Engineer: What are we looking at, and how does the starting design sit?

Analyst: The target is a glyoxalase from an unclassified Kitasatospora, and the binder is a minibinder of 84 residues. Every structure here, and every judgement about binding, comes from computer prediction; nothing has been measured at the bench.

Target sequence: MPINTALVPVFTEEDRHSDTVVLYQHVTGTAAGPTLRMPATGLSATVVGPVLVLSGAEEALAPTRAVGVVFTVDSLAGTTELLLAQGAELVRDLPAMPHGRARHLRHPDGLVAEYLELAPGGQPS

Starting binder sequence: DEEEEEEQEEVFEEFLEQMREFAEAMREMRREASGEDDDDDEEVDFSEFFDFDEEELRSLSPSELRAYMRYFIIIIIRIFVAFL

Computed backbone of the complex, before any changes:
């Protein structure tokens, strides 16, 4: 199966982060995970079931707002090849990070998805 | 359960090491983008990039913490896009 998990990003203002998390706890029936904050950008992230609540300054959110869904996949290369063969477009190919690599593809229907391959156990450092 | 407590501590140490790796990568990218110095400070302080409630994380079971670590990678890579 090429897709393992899916997260739907939800974008909100900093002062609405907690209320938004509570909303999605009610909607999904799931407890929220711990919140990760990134002080330099003002971003905060909380996972609630299939939902990724993101808040922060617009400058930090703007580059990622186009992404409608995040998929984790077993093979980024294989998934990319499949999607391109179906008429998708590669929008962005991100540099590798520790433990993973991502690309943004626009599907023929207009959905922009982030596809993420997670490295098993990380790379030797 | 003593065995679970030991496993939780091991998983939490793995989490901290992963945080340091991400912080190091982000520092390296910031340095390349700005053309700034140098490695005058080799020790990586992940609190420069990340803030989380350690007590909350330590209250998770080992399986819950491992699940959180996978989401953490997803979150960081998404934010990496914004960082670029």
């Amino acid at each position: 199966m090429p897709i393992n998990t899916a997260l739907v990003p939800v974008f909100t203002e900093e002062d609405r982060h907690s209320d938004t998390v509570v909303l999605y706890q009610h909607v999904t029936g799931t407890a929220a995970g711990p919140t990760l904050r990134m002080p330099a950008t003002g971003l905060s992230a909380t996972v609630v079931g299939p939902v990724l609540v993101l808040s922060g300054a617009e400058e930090a959110l703007a580059p990622t707002r186009a992404v409608g869904v995040v998929f984790t996949v077993d093979s980024l290369a294989g998934t990319t090849e499949l999607l391109l063969a179906q008429g998708a477009e590669l929008v962005r190919d991100l540099p590798a990070m520790p433990h993973g690599r991502a690309r943004h593809l626009r599907h023929p229907d207009g959905l922009v998805a982030e596809y993420l391959e997670l490295a098993p156990g990380g790379q030797p450092s | 359960d003593e065995e679970e407590e030991e496993e939780q501590e091991e998983v939490f140490e793995e989490f901290l090491e992963q945080m340091r790796e991400f912080a190091e990568a982000m520092r390296e990218m910031r340095r390349e983008a700005s053309g700034e110095d140098d490695d005058d400070d080799e020790e990586v302080d992940f609190s420069e990039f990340f803030d989380f409630d350690e007590e909350e994380l330590r209250s998770l079971s080992p399986s819950e913490l491992r699940a959180y670590m996978r989401y953490f990678i997803i979150i960081i890579i998404r934010i990496f896009v914004a960082f670029l």

Analyst: Three parts of the binder meet the target. Helix 1 runs past the target's Met97, Pro98 and His99, with Glu21 hydrogen-bonded to that histidine. The loop around Phe50 and Asp51 lies along the target's Leu36 to Pro39, and Asp51 pairs backbone to backbone with Arg37. Helix 3, a very greasy stretch, covers the target's strands, touching Leu7, Leu52, Thr72 and Leu116 among others. Within it, Arg78 forms a salt bridge with the target's Glu114. This is the first parent.

Engineer: Start in the middle of helix 3. Ile74 touches the target's Leu7, Thr72 and Leu116. Suppose I74Y were introduced into the binder. What would happen to its binding?

Analyst: Probably little change, by prediction, so the parent stays. Tyr74 still lies against Leu7 and Leu116, trades Thr72 for Val70, and gains a hydrogen bond to the target's Thr5. The ring probably keeps enough greasy contact to stand in for isoleucine, with the new hydrogen bond adding no visible advantage.

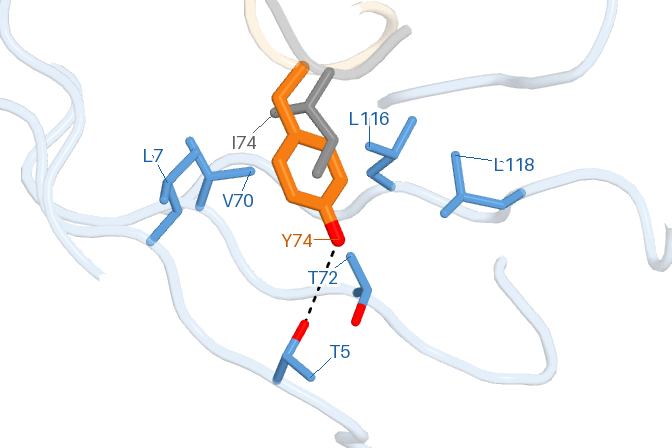
I74Y in close-up, with the old side chain gray, the new one orange, and target residues including Leu7, Thr5 and Leu116 in blue. Each close-up shows one of several predicted models, with close polar atoms joined by dashes; some don't hold up in repeat predictions, and the text doesn't count them.

Engineer: Now helix 1, where Glu21 hydrogen-bonds to the target's His99. Will the target be bound less tightly after E21K?

Analyst: Yes, less tightly, according to the prediction, and the parent is kept. Lys21 loses the hydrogen bond and only grazes Pro98 and His99. A likely reason is the reversed charge: a positive lysine is a poorer neighbour for a histidine than a negative glutamate.

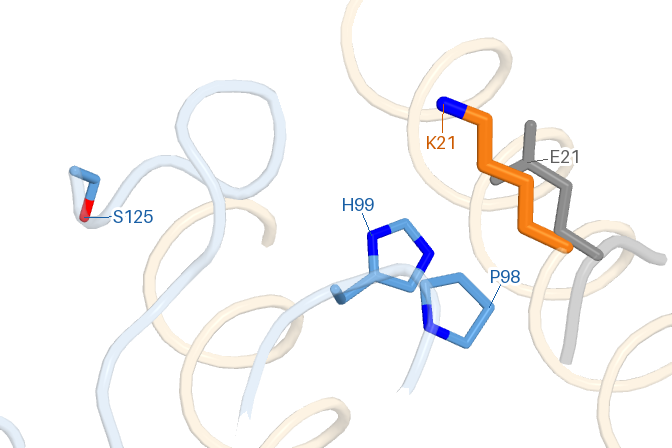
E21K in close-up, beside the target's Pro98, His99 and Ser125.

Engineer: Next, the loop before helix 2. Phe49 sits only loosely near the target's Arg37, Met38 and Pro39. Had F49M been chosen, would the binder have held on more firmly?

Analyst: No, about as firmly as before, as modelled. The parent is unchanged. Met49 is just as loosely placed near the same three residues. One greasy side chain replaces another where there is little contact to win or lose, which probably explains the tie.

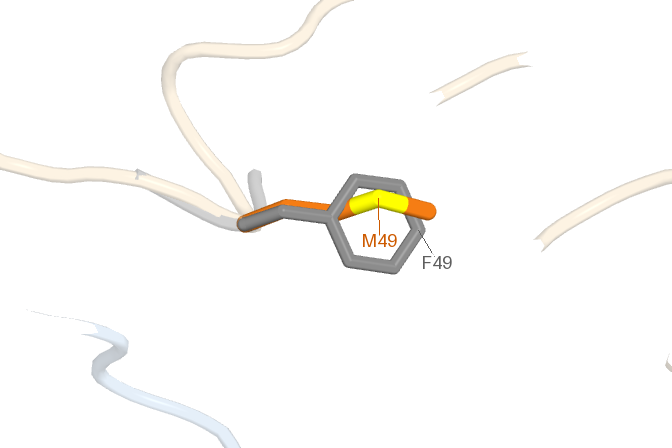
F49M in close-up, with no target residue near enough to be drawn.

Engineer: This round has two changes, D51V and E56D. Asp51 pairs through its backbone with the target's Arg37 and also touches Arg37 and Pro39; Glu56, in helix 2, rests on Pro34. Is the variant a gain or a loss for binding, in your view?

Analyst: Seemingly neither; the prediction is a wash, and the parent stands. Val51 keeps the backbone pairing and the contact with Pro39, while Asp56 still reaches Pro34. The backbone bond doesn't depend on a particular side chain, which may be why the pair costs so little.

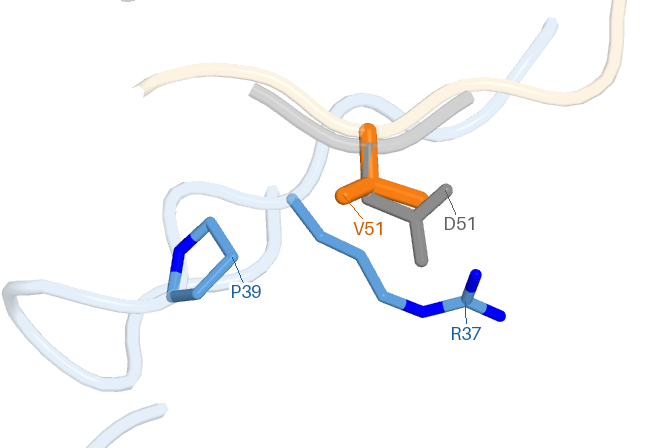
D51V in close-up, beside the target's Arg37 and Pro39.

Engineer: Back to helix 3, nearer its end. Ile77 touches the target's Met97, Gly100 and Leu116. Say we engineered I77M into the binder. Gain, loss, or no real change in binding?

Analyst: No real change is predicted, so we keep the parent. Met77 holds Met97, gives up Gly100 and Leu116, and picks up Leu94, Arg101 and Ala102. It looks like an even trade of one flexible greasy contact set for another.

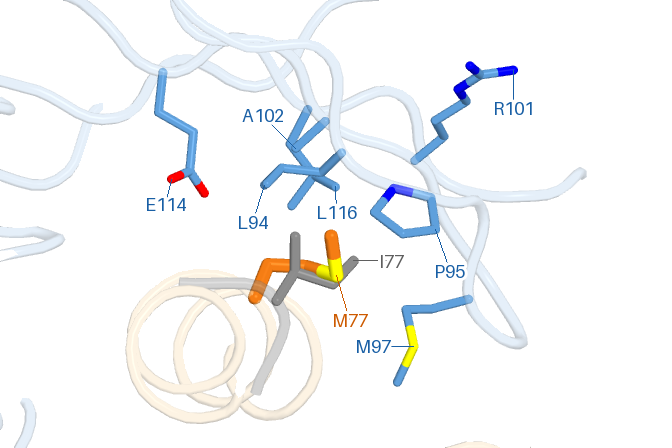
I77M in close-up, among target residues including Met97, Arg101 and Ala102.

Engineer: Asp51 again, on the same parent, with its backbone pairing to the target's Arg37 and its contacts with Arg37 and Pro39. Suppose D51S were introduced alone. What would happen to binding?

Analyst: Probably little change, on the computed structures; the parent remains. Ser51 keeps the backbone hydrogen bond but loses the side-chain contacts with Arg37 and Pro39. That suggests the backbone pairing matters more here than what the side chain touches.

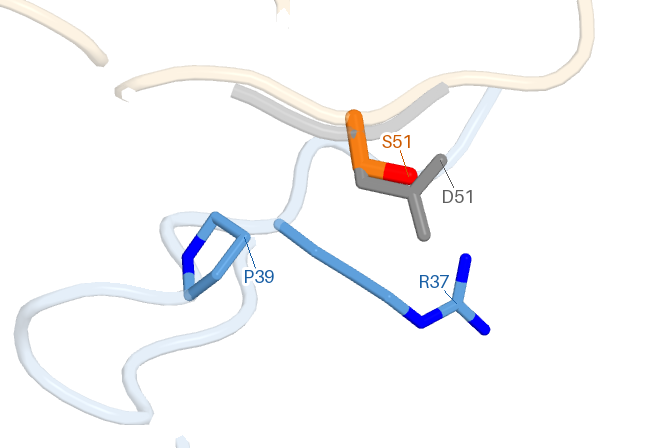
D51S in close-up, beside the target's Arg37 and Pro39.

Engineer: Another pair, L57F and A82K. Leu57 in helix 2 rests on the target's Pro34, and Ala82, late in helix 3, sits just within reach of Ala60 and Pro63. Will the target be bound less tightly?

Analyst: No, equally tightly, by prediction, and the parent carries on. Phe57 stays on Pro34, and Lys82 reaches Thr41. Elsewhere, the binder's Phe22 loses Met97 and Met26 loses Met38, while Ile73 gains Leu116. Small gains and losses probably cancel, though the two changes can't be judged separately.

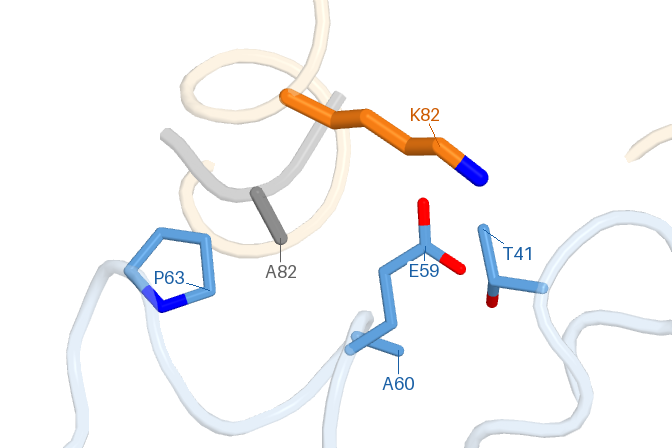
A82K in close-up, among the target's Thr41, Glu59, Ala60 and Pro63.

Engineer: Now E21Q together with F72Y. Glu21 has its hydrogen bond to the target's His99, and Phe72 in helix 3 covers Leu36. Had both been chosen, would the binder have held on more firmly?

Analyst: No, about as firmly as before, in the prediction, so neither is carried forward. Gln21 loses the hydrogen bond but rests on Pro98, and Tyr72 still covers Leu36. Unlike lysine, glutamine brings no positive charge near His99, which may be why this pair is tolerated.

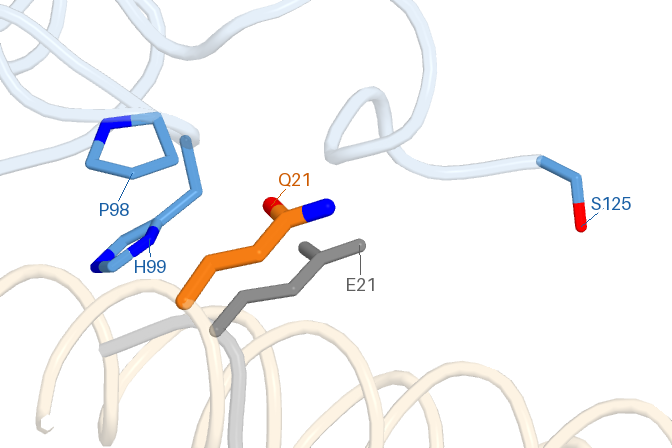
E21Q in close-up, beside the target's Pro98, His99 and Ser125.

Engineer: The next pair is I77H and V81D, one turn apart in helix 3. Ile77 touches the target's Met97, Gly100 and Leu116; Val81 touches Pro63, Leu94 and His104. Is this variant a gain or a loss, in your view?

Analyst: Seemingly a gain, and a plain one as predicted. It becomes the new parent, so His77 and Asp81 are carried forward. His77 keeps all three contacts, adds Arg101 and Ala102, and hydrogen-bonds to the backbone of Gly100. Asp81 gives up its greasy neighbours for a salt bridge with the target's Arg92. Polar partners for polar side chains are the likely reason, but the round doesn't show which change matters more.

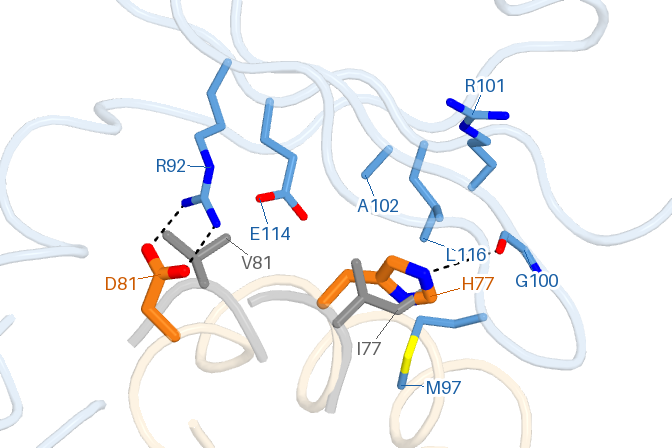
I77H and V81D in close-up, among target residues including Arg92, Met97 and Gly100.

Engineer: On this new parent, Ile76 in helix 3 only brushes the target's Met97. Say we engineered I76L into the binder. Gain, loss, or no real change?

Analyst: Loss, by prediction, and the parent stays. Leu76 actually gains Leu36. Elsewhere, Met26 loses Met97, Asp51 loses its side-chain contact with Arg37, and His77 loses Ala102, while other residues gain contacts. The contacts don't clearly explain the drop.

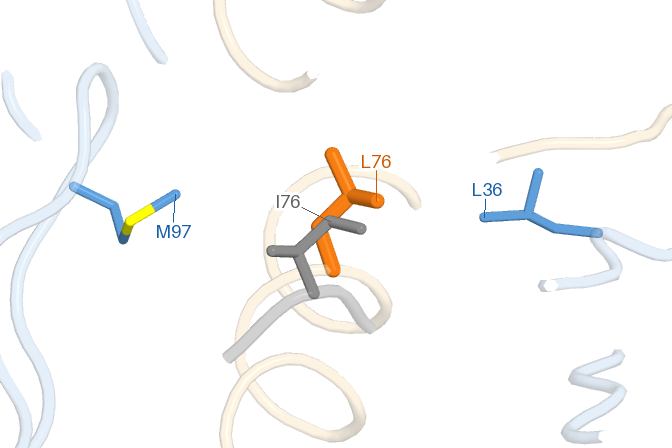
I76L in close-up, beside the target's Leu36 and Met97.

Engineer: Two larger rings next, I73W and H77F. Ile73 touches the target's His99 and Leu118. His77 touches Met97, Gly100, Arg101, Ala102 and Leu116, and hydrogen-bonds to Gly100's backbone. Suppose both were introduced. What would happen to binding?

Analyst: It would probably weaken, so the parent is retained. Trp73 keeps His99 but loses Leu118. Phe77 keeps Met97, Gly100 and Leu116 and adds His99, but loses the hydrogen bond. Phenylalanine's side chain can't make that bond, a plausible part of the cost, though tryptophan's bulk may share the blame.

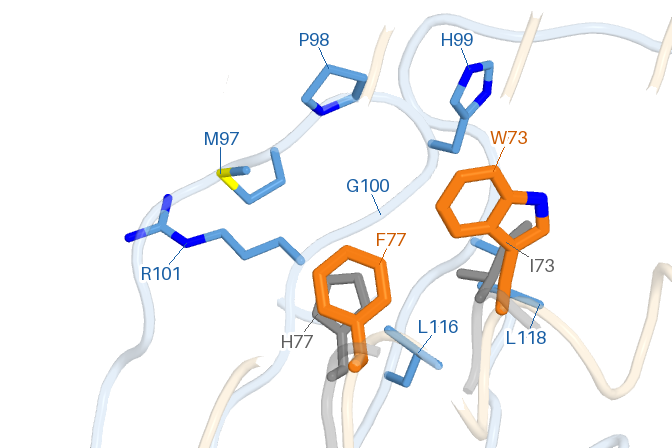
I73W and H77F in close-up, among target residues including His99, Gly100 and Leu118.

Engineer: Now E48Y with I74P. Glu48, in the loop, lies near the target's Pro39 and Ala40 with little contact; Ile74 touches Leu7, Val70, Thr72 and Leu116. Will the target be bound less tightly?

Analyst: Yes, far less tightly, on the prediction, and the parent is kept. Tyr48 does well on paper, resting on Ala40 and pairing with it backbone to backbone. Pro74 keeps Val70 and Leu116 but loses Leu7 and Thr72. Proline disrupts helices, so it is the likelier culprit, but the pair was never split.

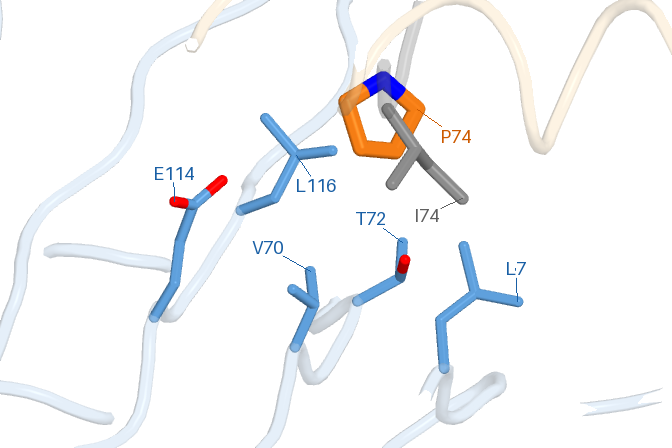
I74P in close-up, among target residues including Leu7, Thr72 and Leu116.

Engineer: F49M returns, this time on the parent with His77 and Asp81. Phe49 is still only loosely near the target's Arg37, Met38 and Pro39. Had it been chosen here, would the binder have held on more firmly?

Analyst: No, about as firmly as before, the model suggests. The parent doesn't move. Met49 stays loosely near the same residues, while Phe52 loses Leu36 and Ala82 loses Thr41. As on the earlier parent, the side chain at 49 probably has too little contact for this swap to matter.

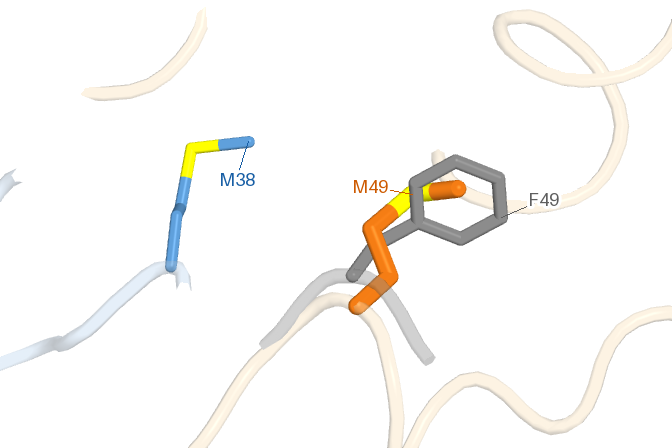
F49M on the newer parent in close-up, beside the target's Met38.

Engineer: Ile73 on its own now, touching the target's His99 and Leu118. Is the I73L variant a gain or a loss for binding, in your view?

Analyst: Seemingly a loss, as predicted, so isoleucine stays in the parent. Leu73 keeps both contacts and adds Gly122, and the binder's Arg70 gains hydrogen bonds to Thr5 and Thr72. Against that, Met26 loses Met97 and Ala82 loses Thr41. Leucine is the same size but branches differently, so a poorer fit is possible; the contacts alone don't settle it.

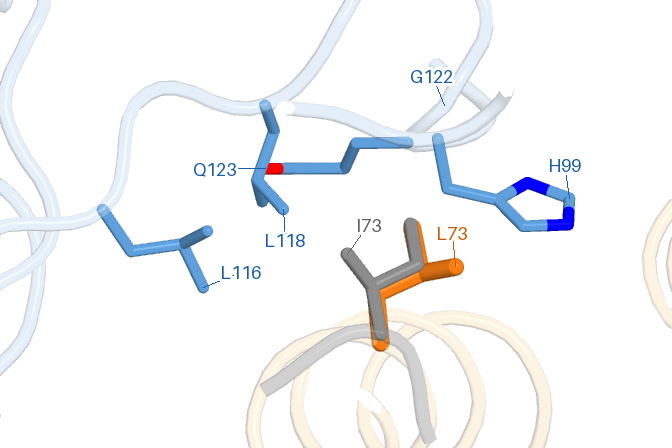
I73L in close-up, among target residues including His99, Leu118 and Gly122.

Engineer: Arg78 in helix 3 is busy. It touches the target's Leu52, Val67 and Val70, hydrogen-bonds to Thr64, and has the salt bridge with Glu114. Say we engineered R78L into the binder. Gain, loss, or no real change?

Analyst: Gain, a plain one by prediction. Leu78 joins His77 and Asp81 in the new parent. The salt bridge and the bonds to Thr64 go. Leu78 touches Thr64, Val67, Val70 and Glu114, and its backbone hydrogen-bonds to Glu114. In the loop, Glu48 now pairs backbone to backbone with Ala40. A greasy side chain probably suits the valines better than a charged one that is costly to bury, though a contact count alone wouldn't foretell this.

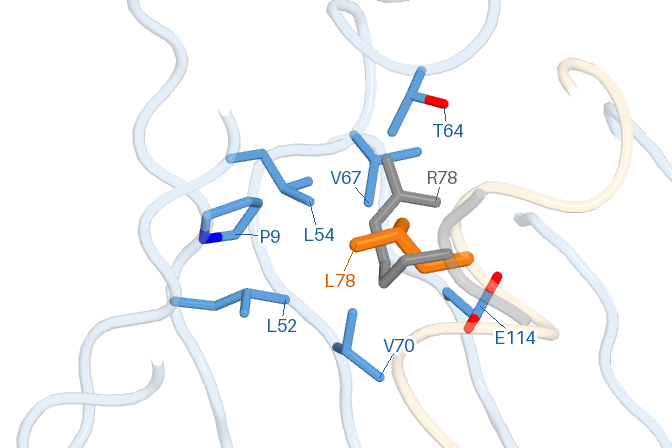
R78L in close-up, among target residues including Thr64, Val67, Val70 and Glu114.

Engineer: With that parent, take Phe22 in helix 1, which touches the target's Met97, Pro98 and His99. Suppose F22D were introduced. What would happen to binding?

Analyst: Probably little change at all, in the prediction, and the parent holds. Asp22 is only loosely near the same three residues, while Ala25 gains Met97 and Ile73 gains Leu116. The ring's contacts apparently contribute little that its neighbours can't cover.

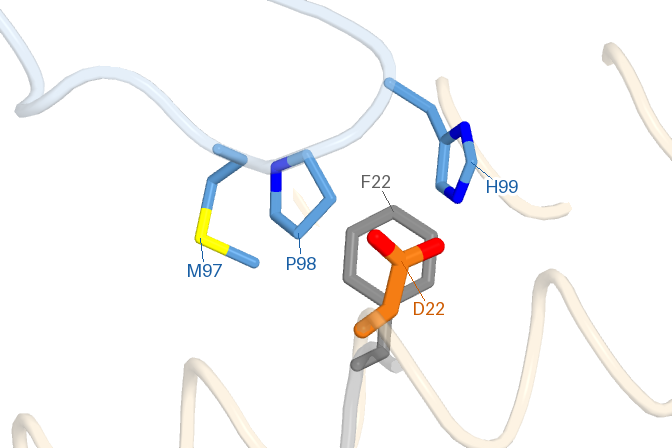
F22D in close-up, beside the target's Met97, Pro98 and His99.

Engineer: Tyr71, in helix 3, touches the target's Leu7 and Val47. Will the target be bound less tightly after Y71H?

Analyst: No, equally tightly, as computed; the parent is unchanged. His71 keeps Val47 but loses Leu7. The smaller ring reaches less, yet the lost contact seems to be worth little here.

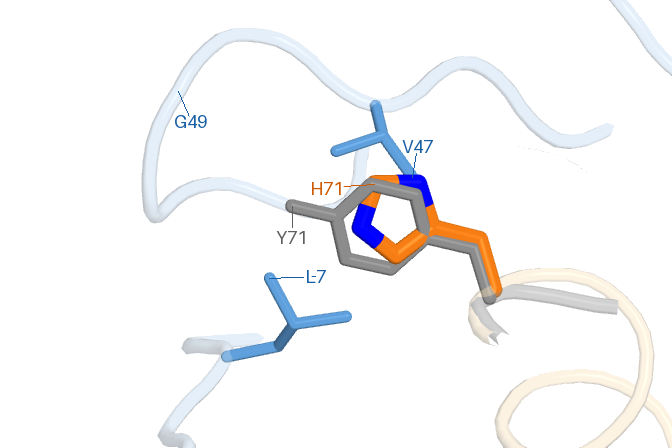
Y71H in close-up, beside the target's Leu7, Val47 and Gly49.

Engineer: And E48D with Y68F? Glu48 pairs by its backbone with the target's Ala40, and Tyr68, early in helix 3, rests on Pro34. Had both been chosen, would the binder have held on more firmly?

Analyst: No, about as firmly as before, by prediction, so neither joins the parent. Asp48 keeps the backbone pairing and Phe68 stays on Pro34, although Leu60 loses its own contact there. Both replacements preserve the main contact, which probably accounts for the tie.

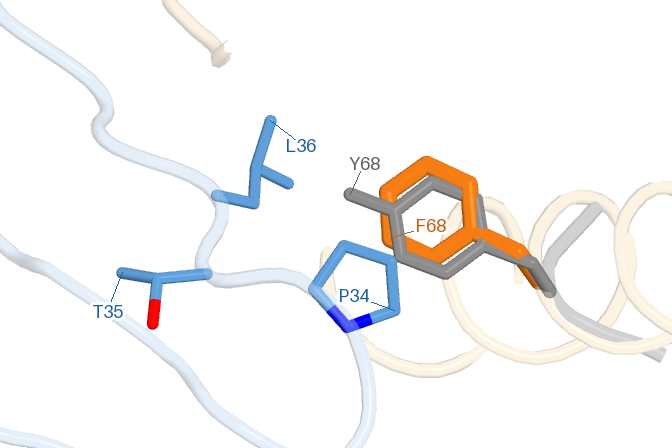
Y68F in close-up, beside the target's Pro34, Thr35 and Leu36.

Engineer: So which design stands as the overall best?

Analyst: The parent carrying I77H, V81D and R78L. It is predicted to bind far better than the starting design.

Final binder sequence: DEEEEEEQEEVFEEFLEQMREFAEAMREMRREASGEDDDDDEEVDFSEFFDFDEEELRSLSPSELRAYMRYFIIIIHLIFDAFL

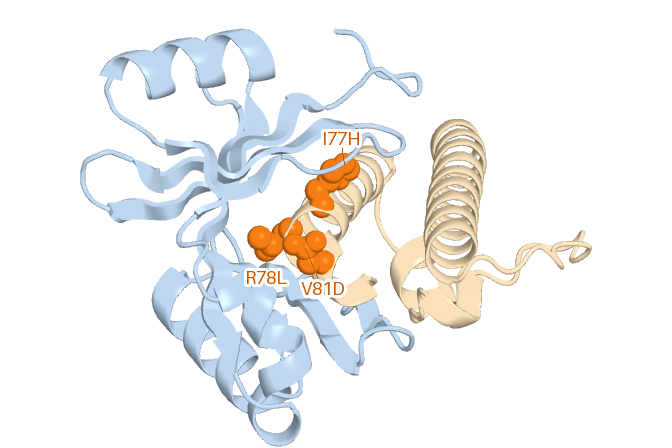
The whole final complex, with the target pale blue, the binder pale orange, and the side chains that differ from the start shown as orange spheres.

Engineer: What does this target want from a binder, then?

Analyst: The predictions favor a helix 3 that is greasy but not uniformly so. Position 78 favors leucine over arginine beside the target's Val67 and Val70, even at the price of a salt bridge. Positions 77 and 81 favor histidine and aspartate as a pair, facing Gly100's backbone and Arg92; methionine at 77 merely matches isoleucine. Position 73 favors isoleucine: leucine alone is predicted to do worse, as is tryptophan alongside H77F. Isoleucine also beats leucine at 76. Position 74 accepts isoleucine or tyrosine against Leu7 and Leu116, but proline is best avoided there, with the caveat that it was tried only alongside E48Y.

Elsewhere there is more freedom. Near His99, position 21 favors glutamate over lysine, and glutamine seems tolerable. In the loop, the backbone pairings with Arg37 and Ala40 are worth keeping, while the side chains at 51 and 48 can vary. Near Pro34, modest swaps at 56, 57 and 68 look neutral, as do those tried at 22, 49 and 71. The general lesson is to match each side chain to its surroundings: grease against the valines and leucines, polar groups where the target offers a partner, and no helix breaker in the middle of helix 3.